# Designing a minibinder against PhnG

Our target was PhnG, a phosphonate C-P lyase system protein from Eggerthellaceae.

Target sequence: MNRKERTRILVEGSRKVLSRMACEAEQLYAVAMVREPTEELVMLKVREGAQCSLFYLGEALMTSCAVRIGGAHGYGMVLGEDRKKARDLAIVDAVYAVGGNEILLLAWEEMLEEERQRLAEAEQKRAEALLRTQVDFSTMEV

Starting minibinder: GKEIIKILIEFMKDLFKELGFDDKDKQIFVFLFKRLAEDSDESIVDIARKFLRIFYKFIKNHGMDPEELEKVKEKMKNLLKELEEIEKSN

Here is the predicted structure of the unmutated complex.
Amino acid sequence: MNRKERTRILVEGSRKVLSRMACEAEQLYAVAMVREPTEELVMLKVREGAQCSLFYLGEALMTSCAVRIGGAHGYGMVLGEDRKKARDLAIVDAVYAVGGNEILLLAWEEMLEEERQRLAEAEQKRAEALLRTQVDFSTMEV
Amino acid sequence: GKEIIKILIEFMKDLFKELGFDDKDKQIFVFLFKRLAEDSDESIVDIARKFLRIFYKFIKNHGMDPEELEKVKEKMKNLLKELEEIEKSN
């Protein structure tokens, strides 16, 4: 899977999956801190119309981190104050960027695919529950 | 439990040697398998099934012809049956 989908799964999924991958990475690689986990306010802007004017909507608190493994950089960013999660995301990102450990990455792809399926099943169950609520409300006449 | 882990590790060692793969790759598999077994609620046979799937993908990526891949797949299938029987007897 690509970097975008991997990041989505790790951000939306169980903290346990991310922490495990980061822990495995730290046992197998020398991880160097490039930028310590840092909270920052990120301006939310929307590009408006054909005139390309920016429209300010507010600010979001983000935590970001950057690490290096060998010659490769890894980056992590999460919504809110969560230094460990930002660091763990950066570590995993750096391992994928450095590459070369095929077995580790195959094992990680298996864990990520399992988590993707778990997330999809949870989303499906929530959608089915919402449909049952709609039907129950519809059949209850006042 | 430990009996199934030992059988799986010896299977991997034998197959890695037969196929000429690096001992580093074997050590990474052993490391990851131990980590998975320590932290999972899954049965050890289900963990072994997952691990054999990863191992098969690794072998497949190294350019084996389809006939050799089918032989390896059959060996893995037979191993899983053996592990399932051991789990039932315990």

Every structure and outcome here was predicted by a model, so experiments might tell a different story.

## Round 1: I28V + R53E

We began with two binder positions. I28, on helix 2, rested against the target's L28 and I103, while R53, on helix 3, formed a salt bridge with the target's E110.

The variant scored far below the starting design, which remained the parent. It had no reliable placement on the target. Valine offers less nonpolar surface, and glutamate would repel E110, so either mutation could have been responsible.

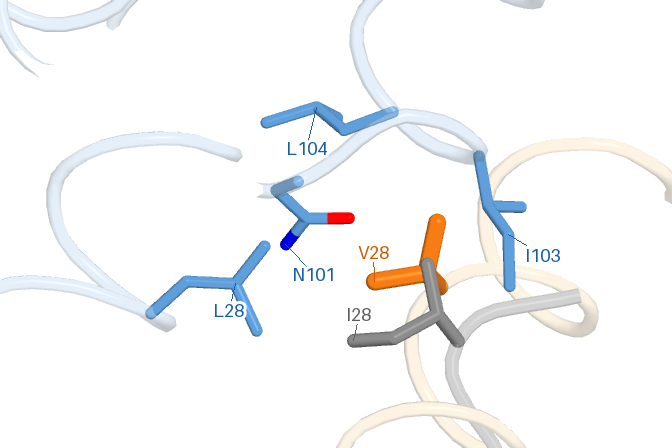
I28V beside target L28, N101, I103 and L104, with the old side chain gray, the new one orange and target residues blue. Only one of the repeated predictions is pictured each time, with dashes for its possible hydrogen bonds; the text follows the consensus of the predictions, so the two can differ.

## Round 2: Q27N

Next came the binder's Q27, a helix 2 residue with no lasting target contact.

Predicted binding improved, and this became the parent. The shorter asparagine made no lasting contact either, and the binder's I54 lost touch with target L106. The contacts don't explain the gain.

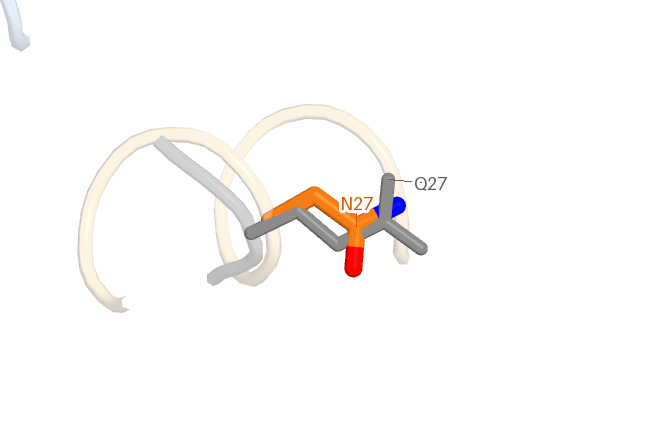
Q27N, with no target residue near enough to draw.

## Round 3: F29T + F31W

Here two phenylalanines on helix 2 changed. F29 had leaned on the target's I103, and F31 on its E24, Q27 and L28.

The pair ranked far worse than the parent and was dropped. No dependable complex emerged. Threonine may have been too small and polar for I103, or tryptophan too bulky for its site.

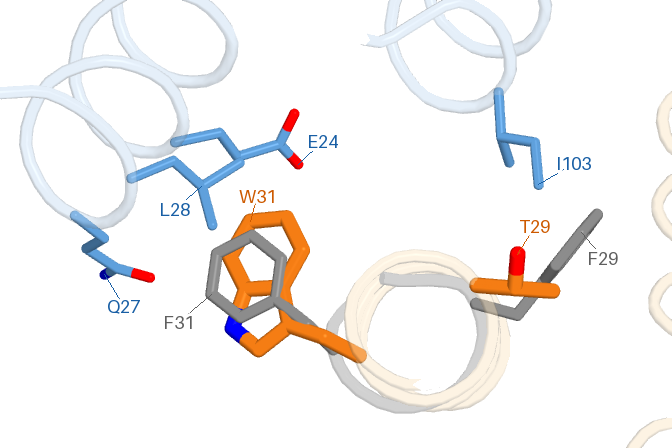
F31W and F29T with target E24, Q27, L28 and I103.

## Round 4: L36H + I54A

The binder's L36, on helix 2, had touched target R20. On helix 3, I54 had touched target A107 and E110.

This design scored above the parent and replaced it. H36 kept R20, reached the target's M111 and hydrogen-bonded to its E24. A54 sat against target L106 and A107, and the binder's F51 gained M111. Some contacts went, including those of binder L32 with I103 and binder H62 with E102. Histidine plausibly suited the charged surroundings, and alanine may have let helix 3 settle differently, but we can't divide the credit.

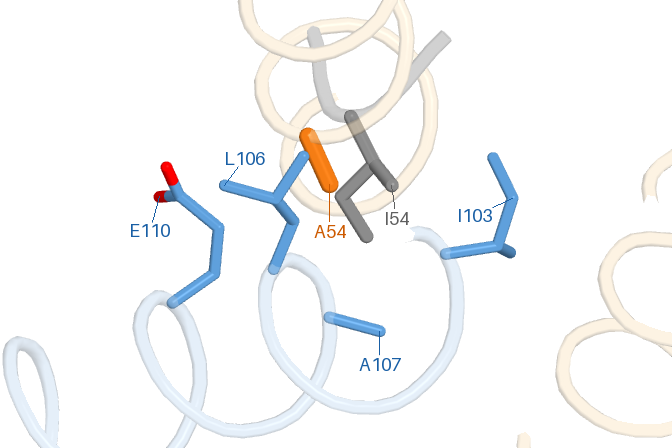
I54A among target I103, L106, A107 and E110.

## Round 5: R35N + D39Q

Further along helix 2, R35 had lain against target E24, and D39 had only grazed target R20.

Predicted binding improved, so both mutations were carried forward. N35 added a hydrogen bond to E24, Q39 still only brushed R20, and the binder's H62 recovered its hydrogen bond to E102. A short amide may have fitted E24 better than a long, flexible arginine, though it wasn't tested alone.

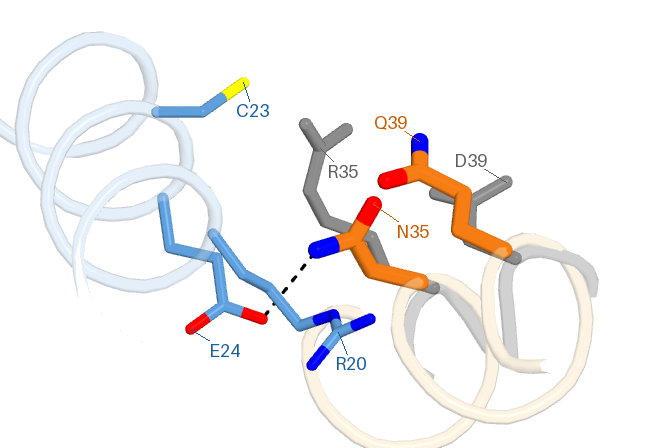
R35N and D39Q near target R20, C23 and E24.

## Round 6: D25Y + F29L

The binder's D25 and F29, a turn apart on helix 2, had both pressed against target I103.

The variant ranked worse, and we kept the parent. L29 still met I103, but Y25 hardly reached it. Looser packing around that isoleucine was a likely cause.

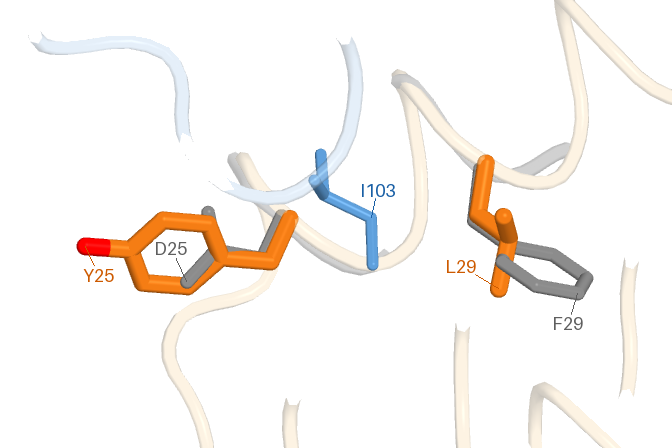
F29L and D25Y around target I103.

## Round 7: F29Y + N61K

Again the binder's F29 changed at target I103, now together with N61, which had hydrogen-bonded from helix 3 to target E102.

Predicted binding was sharply reduced, and the parent stayed. The model found no convincing arrangement. Tyrosine's hydroxyl may have been unwelcome in a nonpolar spot, or lysine too long to replace the asparagine's bond, despite its complementary charge.

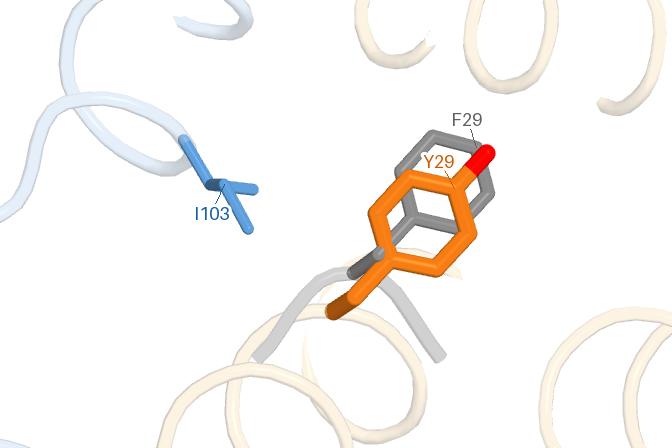
F29Y next to target I103.

## Round 8: D41Y

Out in a binder loop, D41 had made only glancing contact with target K16.

The mutant scored below the parent and was set aside. Tyrosine's contact was just as marginal, so the contacts say little. Perhaps the aspartate supported the loop's shape or weakly attracted the lysine.

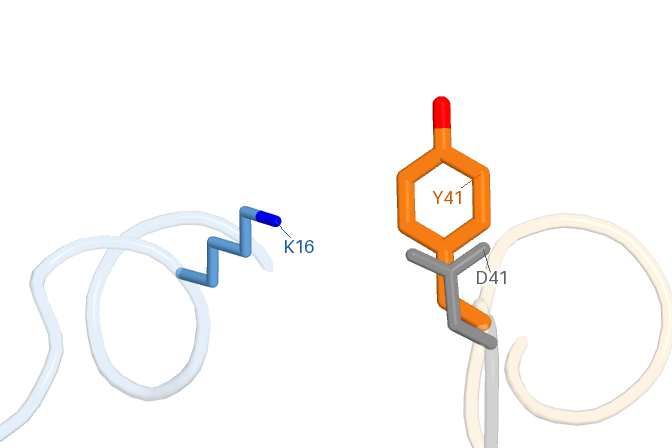
D41Y near target K16.

## Round 9: R53I

Now the binder's R53 changed on its own. It had packed against target E110 and paired with its charge.

This ranked far worse and was discarded, with no trustworthy pose to inspect. Isoleucine cannot form a salt bridge. Together with the glutamate in round 1, that suggested the position needs a long, positive side chain facing E110.

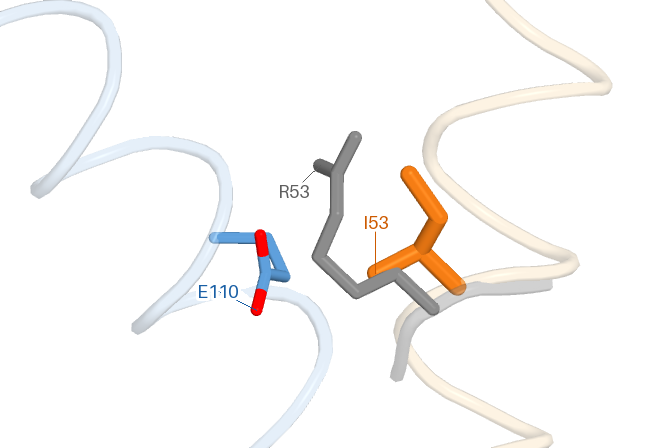
R53I opposite target E110.

## Round 10: D25N + F51L

The binder's D25 had touched target I103, while F51, on helix 3, had covered target A107 and M111.

Predicted binding was reduced, leaving the parent in place. N25 kept I103, although the binder's F29 lost it. L51 no longer reached M111 and scarcely met A107. Leucine was probably too small for that patch, though D25N may have contributed.

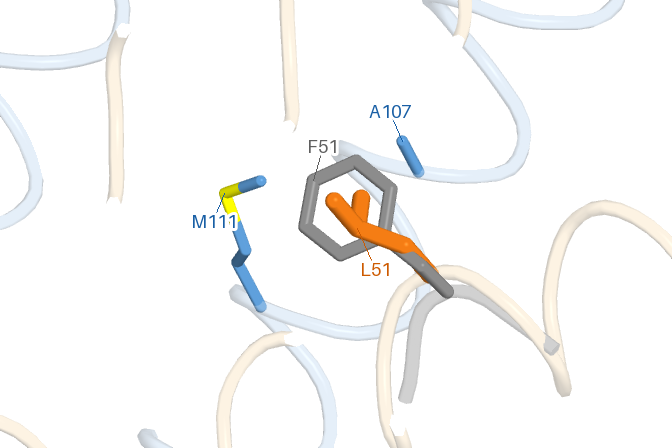
F51L with target A107 and M111.

## Round 11: I28V + K50M

In the parent, I28 touched target N101 and I103. K50, on helix 3, lay along target M111 and E114 and formed a salt bridge with the latter.

The combination scored far below the parent and went no further. V28 kept only I103. M50 packed against E110, M111 and E114, while the binder's R53 took over the bridge to E114. Packing was also lost at the binder's N35, F51 and K57. Either the smaller valine or the missing charge could have unsettled the interface.

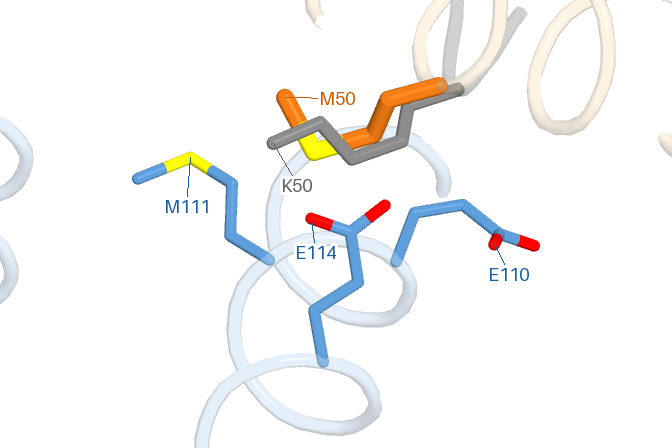
K50M beside target E110, M111 and E114.

## Round 12: F51Y + D65S

We returned to the binder's F51, over target A107 and M111, along with D65, a loop residue with no persistent target contact.

The design ranked better and became the parent. Y51 held the same partners, S65 stayed clear of the target, and the binder's H36 moved its hydrogen bond from E24 to R20. Keeping a ring probably preserved the packing that leucine had lost, but the gain could have come from either mutation.

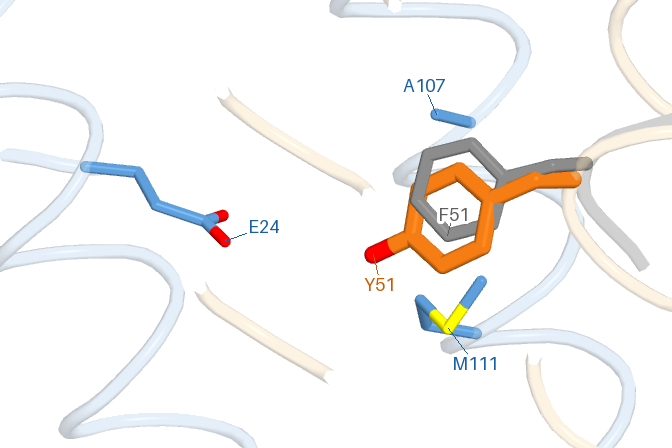
F51Y with target E24, A107 and M111.

## Round 13: K50L + N78K

The binder's K50 had touched target M111 and bridged to E114, but it also sat near the target's positive R118. N78, on helix 4, had no regular target partner.

Predicted binding was essentially unchanged, so the parent was retained. L50 packed against E110, M111 and E114, R53 again picked up E114, and K78 found no steady partner. The binder's F31 and N35 both lost E24. New packing and relief from R118 may have offset the losses. The charge at position 50 thus looked dispensable, casting more suspicion on I28V in round 11.

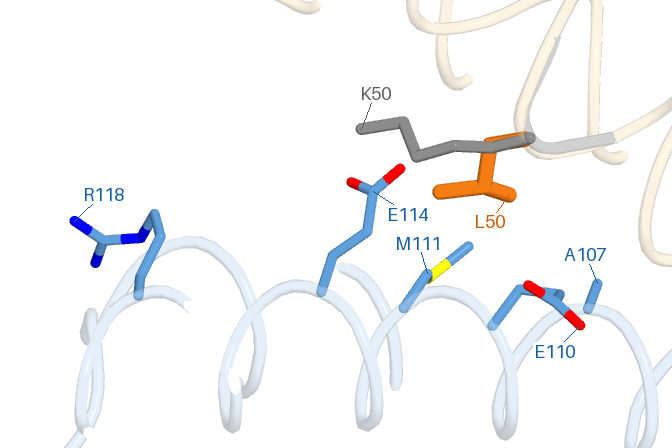
K50L among target A107, E110, M111, E114 and R118.

## Round 14: L32A + F58L

On helix 2, L32 had nestled against target E24 and L104. On helix 3, F58 had spanned target E102, I103 and L106.

The variant ranked far worse and was dropped. It could not be placed with confidence. Both side chains shrank, which likely left gaps over the target's nonpolar patch.

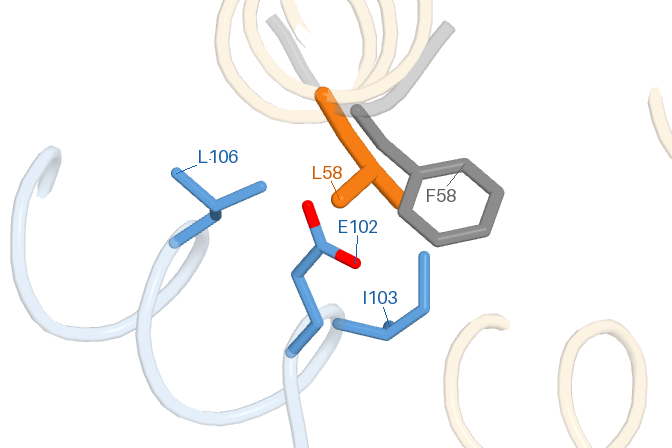
F58L, overlaid on the parent's pose, with target E102, I103 and L106.

## Round 15: L32I + F58Q

The same binder residues changed again, L32 at target E24 and L104, and F58 at target E102, I103 and L106.

Predicted binding was greatly reduced, and the parent stood. Once more the pose was uncertain. Isoleucine kept leucine's size but changed its branching, while glutamine swapped a ring for a polar group. Losing F58 could explain both rounds, but L32 changed in both too.

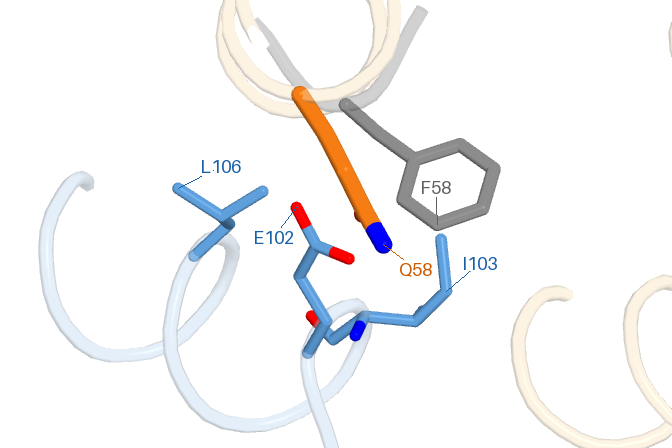
F58Q, superimposed on the parent's pose, with target E102, I103 and L106.

## Round 16: D25E + H36D

The binder's D25 had rested on target I103. H36 had hydrogen-bonded to target R20 and packed against R20 and M111.

This pair scored far below the parent and was not kept. E25 still touched I103, and D36 formed a salt bridge with R20 but gave up histidine's packing. The binder's F29 lost I103, Y51 lost M111, and K50 came near the like-charged R20 while gaining E110. The new bridge apparently couldn't make up for the lost packing.

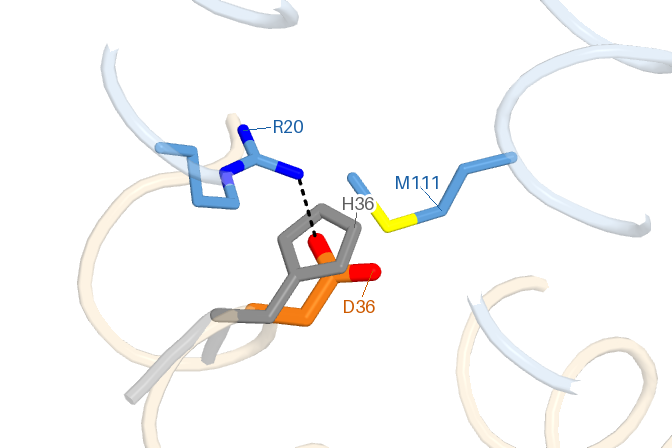
H36D with target R20 and M111.

## Round 17: I28L

In this parent, the binder's I28 touched only target I103.

The mutant ranked worse, so isoleucine stayed. The new leucine kept I103 and also reached the target's own L28. Since an added contact doesn't explain a decline, the isoleucine's particular shape may have mattered.

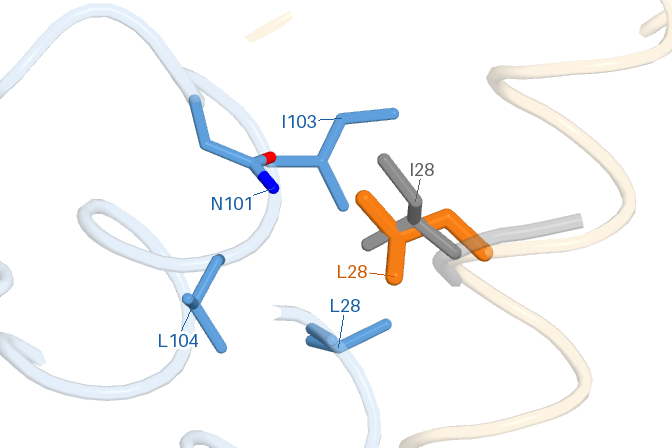
Binder mutation I28L beside target L28, N101, I103 and L104.

## Round 18: F29E + K50E

The binder's F29 had lain against target I103, and K50 had touched target M111 while bridging to E114, near R118.

Predicted binding was heavily reduced, and the parent was kept. No credible pose was found. One glutamate would put a charge against nonpolar I103 and the other would repel E114, and either might have been enough.

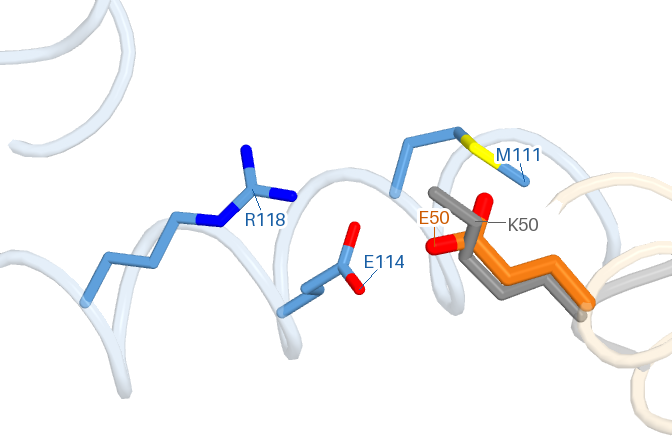
K50E, laid onto the parent's pose, with target M111, E114 and R118.

## What this target wants from a binder

The best design came from round 12 and carried Q27N, R35N, L36H, D39Q, F51Y, I54A and D65S. It ranked far better than the start, with a confidently predicted interface.

Final sequence: GKEIIKILIEFMKDLFKELGFDDKDKNIFVFLFKNHAEQSDESIVDIARKYLRAFYKFIKNHGMSPEELEKVKEKMKNLLKELEEIEKSN

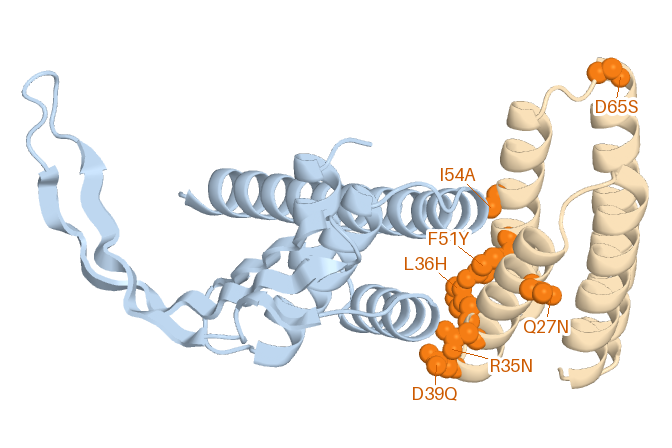
The final complex, with the target pale blue, the binder pale orange and side chains that differ from the start as orange spheres.

The predictions favored a close nonpolar fit from binder helices 2 and 3. That meant I28, F29, L32 and F58 over the target's I103, L104 and L106, and F31 by its Q27 and L28. At target A107 and M111, they favored an aromatic ring at binder position 51, with room for a small alanine at 54.

Around that core, they favored polar partners. The binder's N35 and H36 hydrogen-bonded to target E24 and R20, N61 and H62 met E102, and R53 and K57 paired with E110. Position 50 tolerated lysine or leucine.

The predictions argued against removing R53, reshaping I28, shrinking the core side chains or making them polar, and placing acids opposite E110 or E114. They also discouraged trading packing for a salt bridge at position 36. Most mutations came in pairs, so the clearest single-position evidence was for keeping R53, I28 and the loop's D41, and for asparagine at 27.